Side-chain swaps in a minibinder against a mycobacterial YbjN domain protein

The starting design is an 84-residue helical minibinder set against a YbjN domain-containing protein from Mycobacteriaceae. Every structure and binding effect described here is a computational prediction, not a measurement.

Target: MATLADRLAAVLAEVLAVDSEPDGALTVRHDGTLASLRVVPIADDLELVSLTQILGWDLPLTMTLRQRAAEQADLSQLGTVTLVEKDAESADAMLRYNFPGTGLTDDALRTLVLLVLAKGVDIRGVLTG

Starting design: SIEELFERLDELQERYEEEEDEDILEEIDELVDELGDAMDDQADRLIEDYVEKHGELLAPLEEVYSPKEWAKFRRRLRRKFRRR

Structure prediction before any mutation:
């Protein structure tokens, strides 16, 4: 019997480089970005996949960056874009998406995660261009 | 349904690979918006149904969305990025 976490690791390993972490999280690399995925059981029959993708490290915290991040957050339907301010001059940007993995087929899991990661790469281009 | 959205996405992606028509990319974008909404609605329904039946979740949503969890994953990824 394969858990959602095992299924997720297996389907992503078919198309991405996947590292299994000691706490059960998965780290994946996609097109120059890194993401972490974790399975969180929140009910007997509901497990969420929690995905965090880094869109940029140490970005200059300008009004342009703030405006672009806010616009991308408003446009995104697969997750949300946030800036983590490190100080007055710099921030990290990330895409955060939680979705119910219970009931999704292996193909749907793979497709959804790849769509999210691809959107994250696109958003990174907007934020850093 | 969510299954139908994924089937439609597969069909559009296959057509785009064959035709390379930019109008297909716009259709895909619209379908991804619908998928995001459908996934959020499904999560809300499942959470509401479980809480109605059992009174509470197995884990607080704050543990899924907590600032400490976000910081943990971000710090882990930054270490992996800098090792390269």
């Amino acid at each position: 019997m394969a858990t959602l976490a095992d299924r997720l690791a297996a389907v992503l390993a078919e198309v991405l480089a996947v590292d299994s972490e000691p706490d059960g999280a998965l780290t994946v690399r996609h097109d120059g970005t890194l993401a972490s995925l974790r399975v969180v059981p929140i009910a007997d029959d509901l497990e969420l996949v929690s995905l965090t993708q880094i869109l940029g490290w140490d970005l200059p915290l300008t009004m342009t960056l703030r405006q672009r991040a806010a616009e991308q957050a408003d446009l995104s339907q697969l997750g949300t874009v946030t800036l983590v301010e490190k100080d007055a001059e710099s921030a990290d940007a990330m895409l955060r998406y939680n979705f119910p993995g219970t009931g999704l087929t292996d193909d749907a899991l793979r497709t959804l995660v790849l769509l999210v990661l691809a959107k994250g790469v696109d958003i990174r281009g907007v934020l850093t261009g | 349904s969510i299954e139908e959205l994924f089937e439609r996405l597969d069909e559009l992606q296959e057509r785009y690979e064959e035709e390379e028509d930019e109008d297909i990319l716009e259709e895909i974008d619209e379908l991804v918006d619908e998928l995001g909404d459908a996934m959020d609605d499904q999560a809300d329904r499942l959470i509401e149904d479980y809480v109605e039946k059992h009174g509470e979740l197995l884990a607080p949503l704050e543990e899924v969305y907590s600032p400490k969890e976000w910081a943990k994953f971000r710090r882990r990824l930054r270490r992996k990025f800098r090792r390269r």

The binder's first two helices lie against target residues that include L78, P100, L112 and L115, and the loop after them runs past target I42. Its fourth helix crosses the target's strands, mixing hydrophobic contacts with salt bridges. Each variant is made from the working design, the best so far, and compared with it.

1. Would M39Y with R76Y strengthen how the binder grips the target? Prediction: No, it weakens the grip greatly. In the starting design, M39 on helix 2 nestles against target F99, P100 and L104, while R76 on helix 4 forms a salt bridge with target D23. Tyrosine is less pliable than methionine and lacks arginine's charge, so either swap could be costly. The variant has no reliable modelled position on the target to settle the matter.

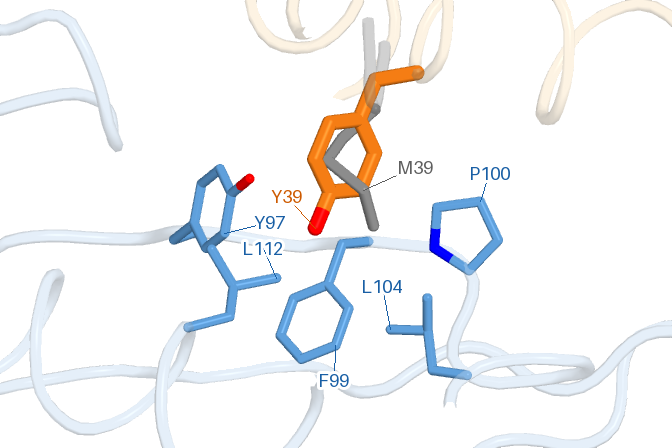
M39Y near target F99, P100 and L104, with the old side chain gray, the new one orange and target residues blue. The close-ups each come from a single predicted structure, whose polar contacts are dashed; the text follows the consensus of the predictions, so the two can differ.

2. How does the V32D and R78G variant stack up against the working design? Prediction: Far behind it. V32 on helix 2 rests on target L78 and L115, an unwelcoming place for a charge. R78 on helix 4 lies against target W57 and pairs with target D58 and D92, which glycine cannot do, and glycine also tends to loosen helices. Both explanations are inferences, as the variant's placement is uncertain.

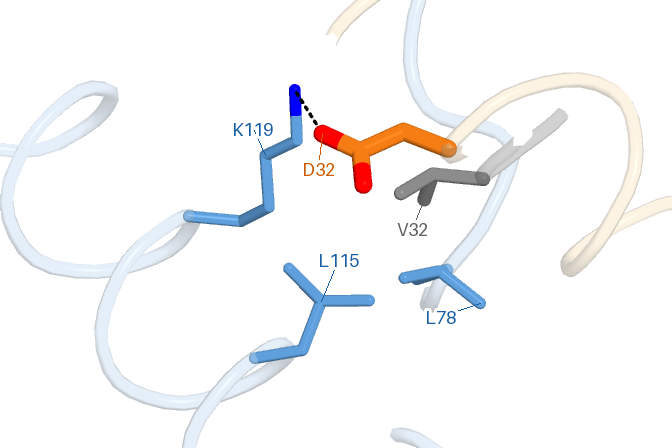
V32D beside target L78, L115 and K119.

3. True or false: I2R with K80A changes binding very little. Prediction: False; binding deteriorates. I2, at the start of helix 1, only grazes target L104, whereas K80 on helix 4 forms salt bridges with target D19 and E21. Losing that positive charge is the more obvious suspect, but the swaps come together and yield no dependable model of the complex.

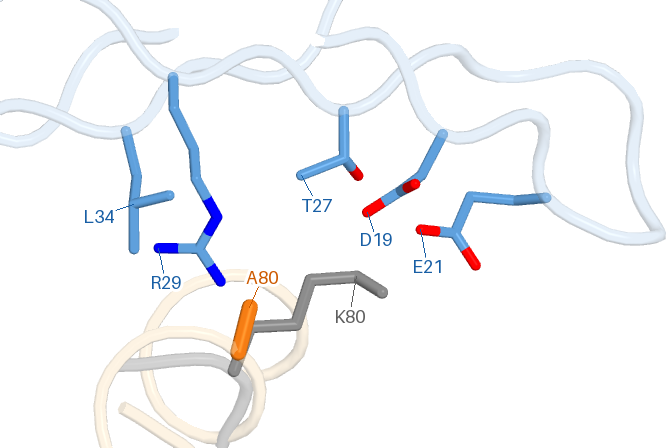
K80A near target D19, E21 and T27.

4. How do Q13Y and L46F rate as a modification? Prediction: Harmful to binding, most likely. Q13 on helix 1 hardly reaches target L115, and the binder's L46 on helix 2 meets the target's own L46. Both swaps add aromatic bulk that may be hard to accommodate, though the new rings cannot be placed with confidence.

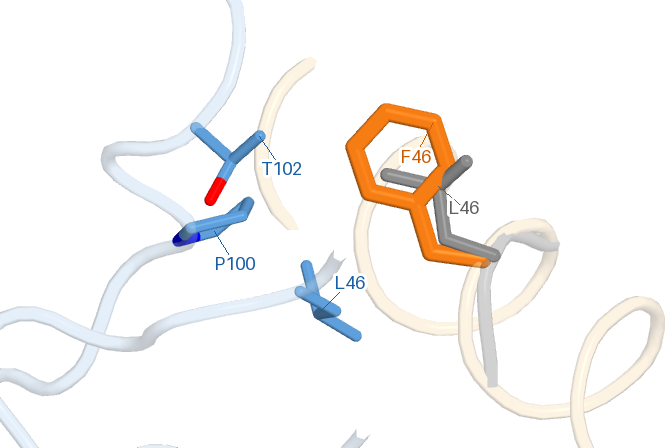
The binder's L46F near target L46, P100 and T102.

5. Suppose L57H and K80L are introduced: what happens to binding? Prediction: It decreases sharply. L57, in the loop after helix 2, leans on target I42, and histidine is a more polar partner for that residue. Leucine at 80 cannot pair with target D19 or E21. Again no clear arrangement emerges, but a second loss involving K80 suggests that its charge matters.

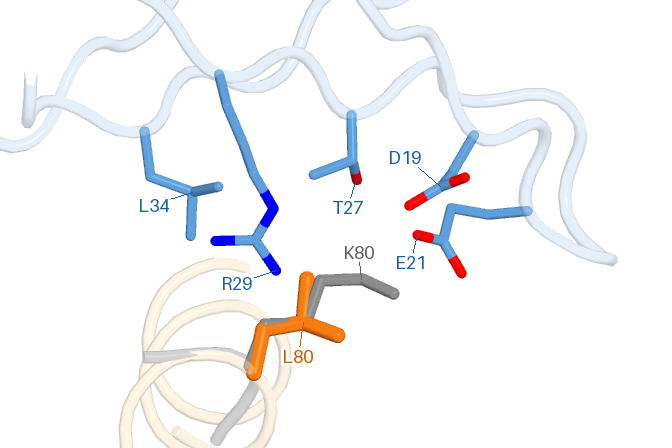
K80L near target D19, E21 and T27.

6. Would R76L with R78V tighten the grip? Prediction: No, it loosens it. These helix 4 arginines pair with acidic target residues, R76 with D23 and R78 with D58 and D92. Hydrophobic replacements presumably leave those charges unanswered, although the variant's position is too uncertain to show it. The starting design remains the working design.

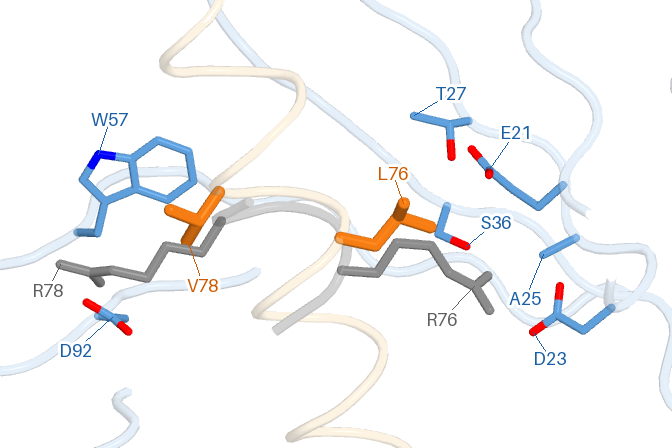
R76L and R78V near target E21, D23, W57 and D92.

7. Where does the W70F and F81Q variant stand against the working design? Prediction: Ahead of it. On helix 4, F70 keeps the tryptophan's contacts with target T52, M94 and R96 and adds target V84. Q81 still lies against target W57, as the phenylalanine does, but its amide also makes a hydrogen bond to it. Either change could account for the gain, and both are carried forward.

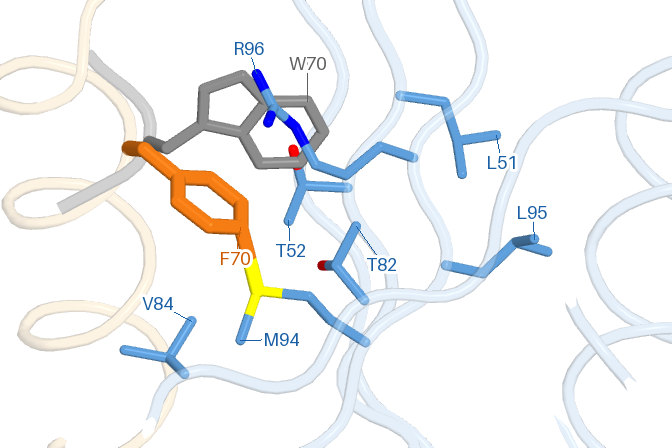
W70F among target T52, V84, M94 and R96.

8. True or false: L58P leaves binding almost unchanged. Prediction: False; binding improves. In the loop, L58 touches target I42, A43 and D44 and shares a backbone hydrogen bond with I42. Proline keeps only the packing against I42, while binder L57 leaves target I42 and binder F70 leaves target T52. These losses do not explain a gain, though proline may help by stiffening the loop. P58 joins the working design.

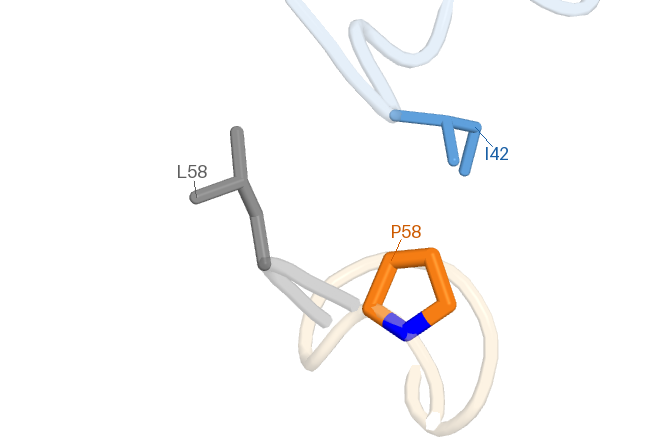
L58P beside target I42, with the old binder laid onto the new pose.

9. What rating do D29Y and L77F earn? Prediction: Very harmful to binding, most likely. D29 on helix 2 hydrogen-bonds to target Q77 and forms a salt bridge with target K119, whereas tyrosine finds no lasting partner. On helix 4, F77 retains the leucine's contacts with target S36, I54 and W57 and adds A35. The lost polar anchor looks the likelier cause, but crowding by F77 cannot be excluded.

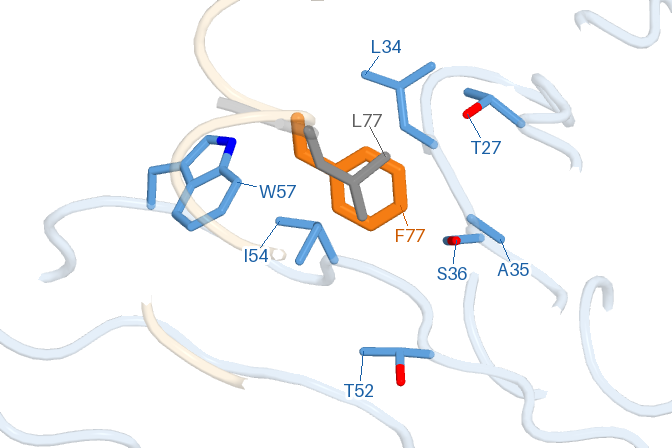
L77F among target A35, S36, I54 and W57.

10. What happens to binding if V32L and K72Q go in? Prediction: It decreases. V32 fits against target Q77, L78 and L115, but the longer leucine holds on to Q77 alone. On helix 4, K72 has no consistent partner in the working design, and glutamine merely brushes target D23. This points tentatively to position 32, where shape may matter as much as hydrophobicity.

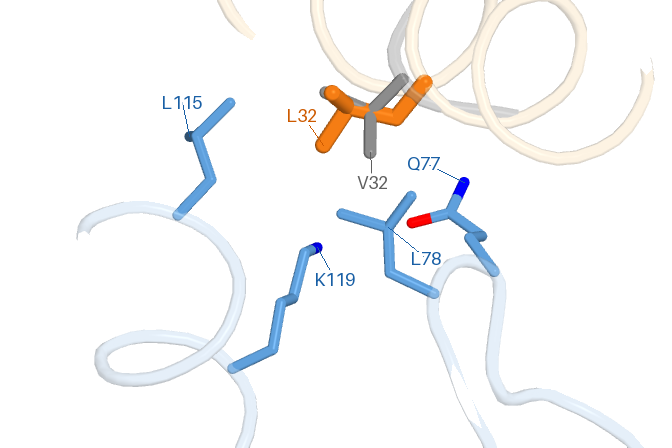
V32L near target Q77, L78 and L115.

11. Would K80R strengthen the hold on the target? Prediction: No, binding stays roughly where it is. Arginine keeps the salt bridge with target E21 and the contact with T27, giving up the bridge to D19 while showing a backbone hydrogen bond to R29. Either positive side chain seems to suit this acidic patch. The working design keeps K80.

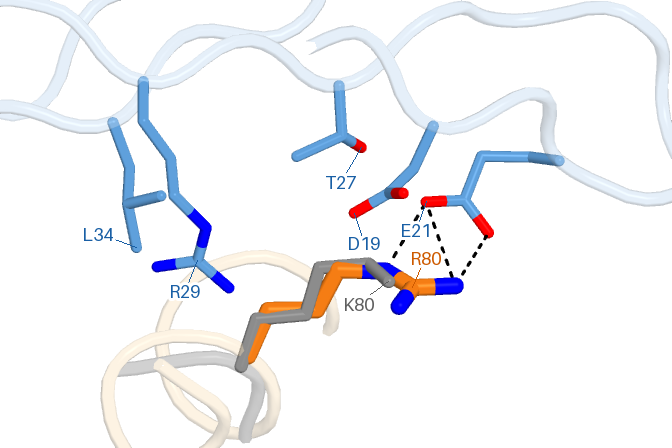
K80R near target D19, E21, T27 and R29.

12. How does F70W compare with the working design on binding? Prediction: Roughly level. F70 touches target V84 and M94, and the restored tryptophan keeps only M94; elsewhere, binder D10 gains a hydrogen bond to target T111. Both rings appear acceptable, which hints that F81Q matters more in variant 7, although the loop now differs too. F70 stays.

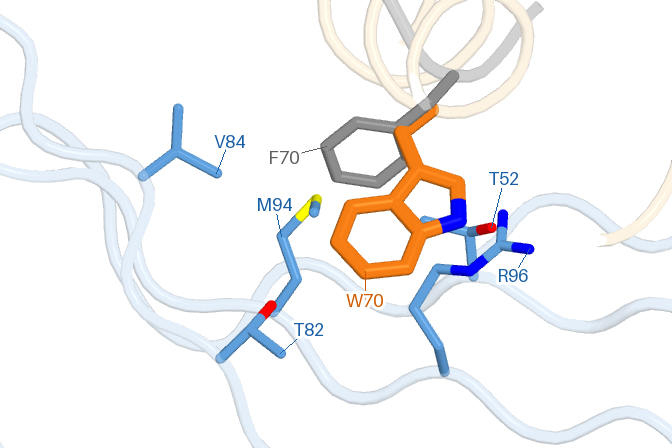
F70W near target V84 and M94.

13. True or false: E3S with L77V makes little difference to binding. Prediction: False; binding deteriorates. Neither glutamate nor serine at position 3 of helix 1 engages the target steadily. Shortening L77 to valine keeps target W57 and picks up L34, but loses S36 and I54. Valine's short reach and poorer fit to a helix are plausible causes, though it is not tested alone.

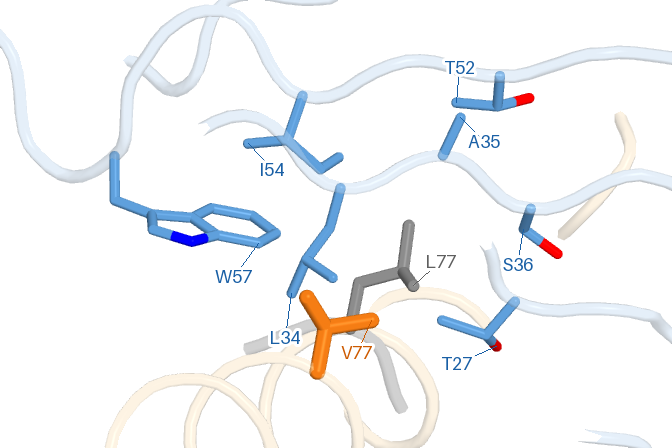
L77V among target L34, S36, I54 and W57.

14. How should G36Y be rated? Prediction: Neutral for binding, most likely. G36 on helix 2 only skims target Q77 and L78. Tyrosine packs against target L78, Y97 and V116 and adds a backbone hydrogen bond to Y97, but binder D29 and V32 lose their hold on target Q77. The gains and losses seem to cancel, and G36 is retained.

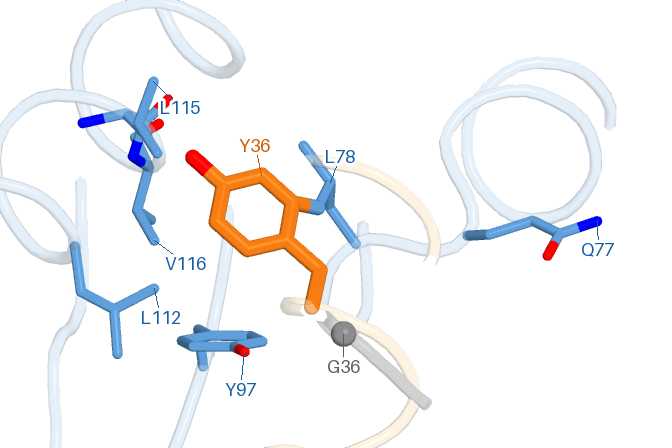
G36Y among target Q77, L78, Y97 and V116.

15. If V32Q is introduced, what becomes of binding? Prediction: It falls steeply. Glutamine keeps the valine's contact with target L115 but loses Q77 and L78, and binder D29 loses its backbone hydrogen bond to target Q77. This lone swap shows that position 32 is sensitive. Taken with the aspartate and leucine variants, it suggests that the site needs something both compact and nonpolar.

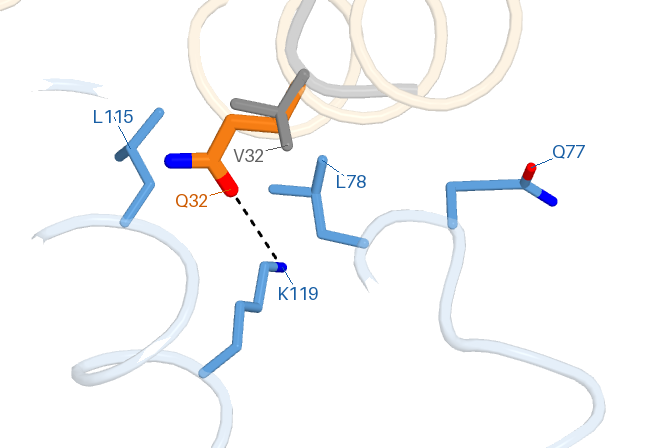
V32Q near target Q77, L78 and L115.

16. Would I47K with E69G give a firmer grip? Prediction: Yes, it strengthens binding. I47 on helix 2 scarcely meets target L46, whereas lysine, with its long hydrocarbon stem, rests on target L48. Position 69 on helix 4 makes no regular contact either before or after. Nearby, binder L61 gains a backbone hydrogen bond to target R96, F70 reaches target D92 and F73 reaches target I54. The binder may be settling better onto the strands, through either swap or both, and both are carried forward.

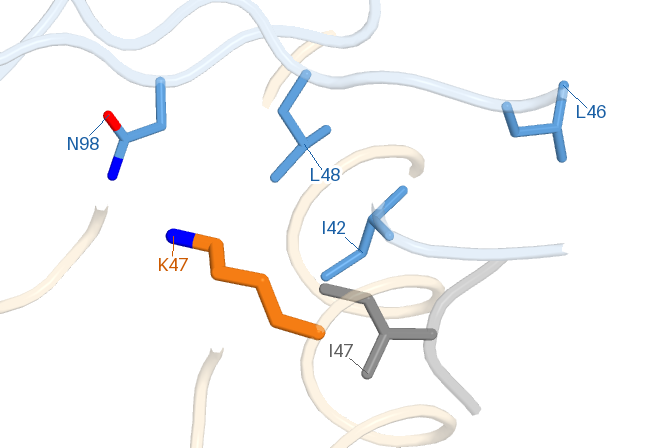
I47K near target I42, L46 and L48.

17. How does the K47I and P58L variant measure up to the working design? Prediction: Behind it. Isoleucine gives up the contact with target L48, and leucine only glances off target I42, where proline packs against both V40 and I42. Binder P60 also loses target V40. The result agrees with the benefit of proline in variant 8, but leaves the share of K47 unresolved.

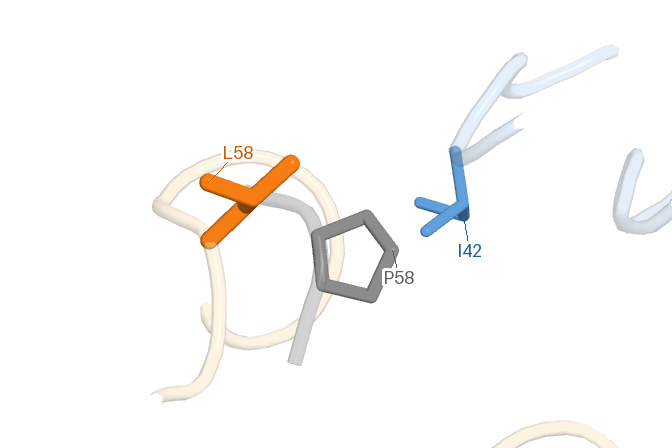
P58L beside target I42, with the old binder laid onto the new pose.

18. True or false: D40N with L77M has little effect on binding. Prediction: True. D40 on helix 2 is at the very edge of target Y97, while asparagine hydrogen-bonds to it and to the backbone of target Q77. In exchange, binder D29 and V32 lose Q77. Flexible methionine at 77 keeps target L34 and W57, trading I54 for T27, A35 and S36. These exchanges seem to balance, and neither swap is kept.

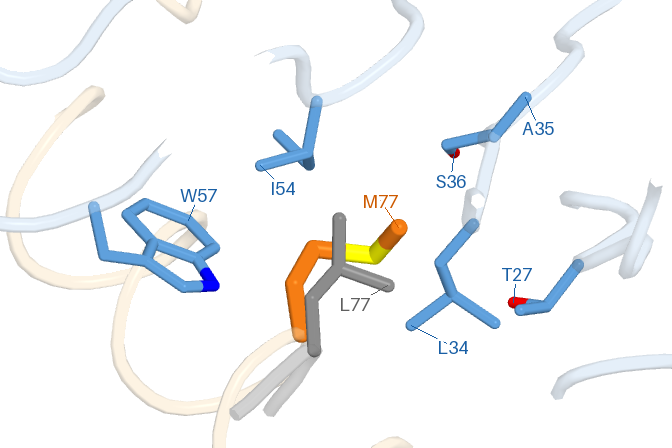
L77M among target T27, L34, S36, I54 and W57.

19. What is the verdict on L46F with L77V? Prediction: Very harmful to binding, most likely. At binder position 46, phenylalanine extends the contact with target I42 to target L46, L48 and P100. However, V77 loses target I54, and binder L61 loses its backbone hydrogen bond to target R96. Each swap also appears in an earlier losing pair, so both may contribute, with the ring perhaps wedging the surfaces apart.

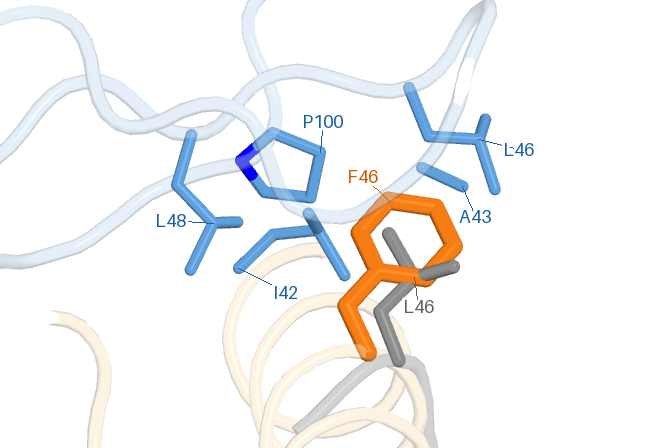
The binder's L46F among target I42, L46, L48 and P100.

The best design overall is variant 16, which carries I47K, L58P, E69G, W70F and F81Q. It is predicted to bind far better than the start, with a confidently modelled interface.

Final design: SIEELFERLDELQERYEEEEDEDILEEIDELVDELGDAMDDQADRLKEDYVEKHGELPAPLEEVYSPKGFAKFRRRLRRKQRRR

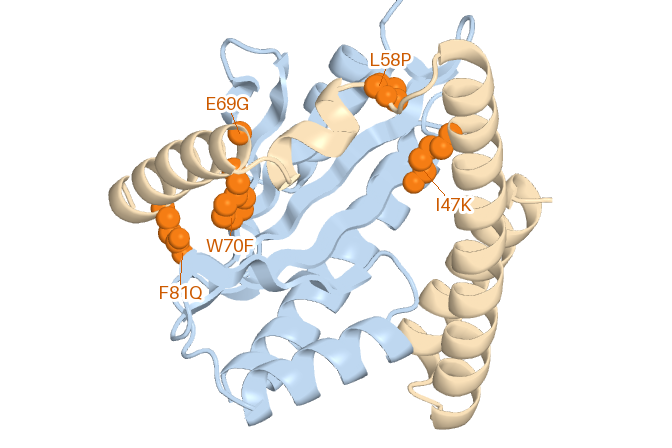
The final complex, with the target pale blue, the binder pale orange and the side chains that differ from the start as orange spheres.

What does this target want from a binder? On helix 2, the predictions favor a compact, nonpolar valine at 32 against target L78 and L115, with aspartate at 29 bonding to target Q77. Binder F6 and M39 cover neighboring hydrophobic patches, though neither is tested alone. Proline is preferred at loop position 58, beside target V40 and I42, and K47 and G69 are favored as a pair.

On helix 4, the predictions favor positive side chains at 76, 78 and 80, facing target D23, D58, D19 and E21, with lysine or arginine serving at 80. Either phenylalanine or tryptophan suits 70, leucine or perhaps methionine suits 77, and glutamine at 81 offers a hydrogen bond to target W57.

The predictions argue most directly against a longer, polar side chain at 32. On the evidence of paired swaps, they also discourage aspartate or leucine there, removing the charges at 29, 76, 78 or 80, phenylalanine at 46, and valine or phenylalanine at 77. New contacts at 36 or 40 bring no predicted gain when the hold of binder D29 and V32 on target Q77 is lost along the way.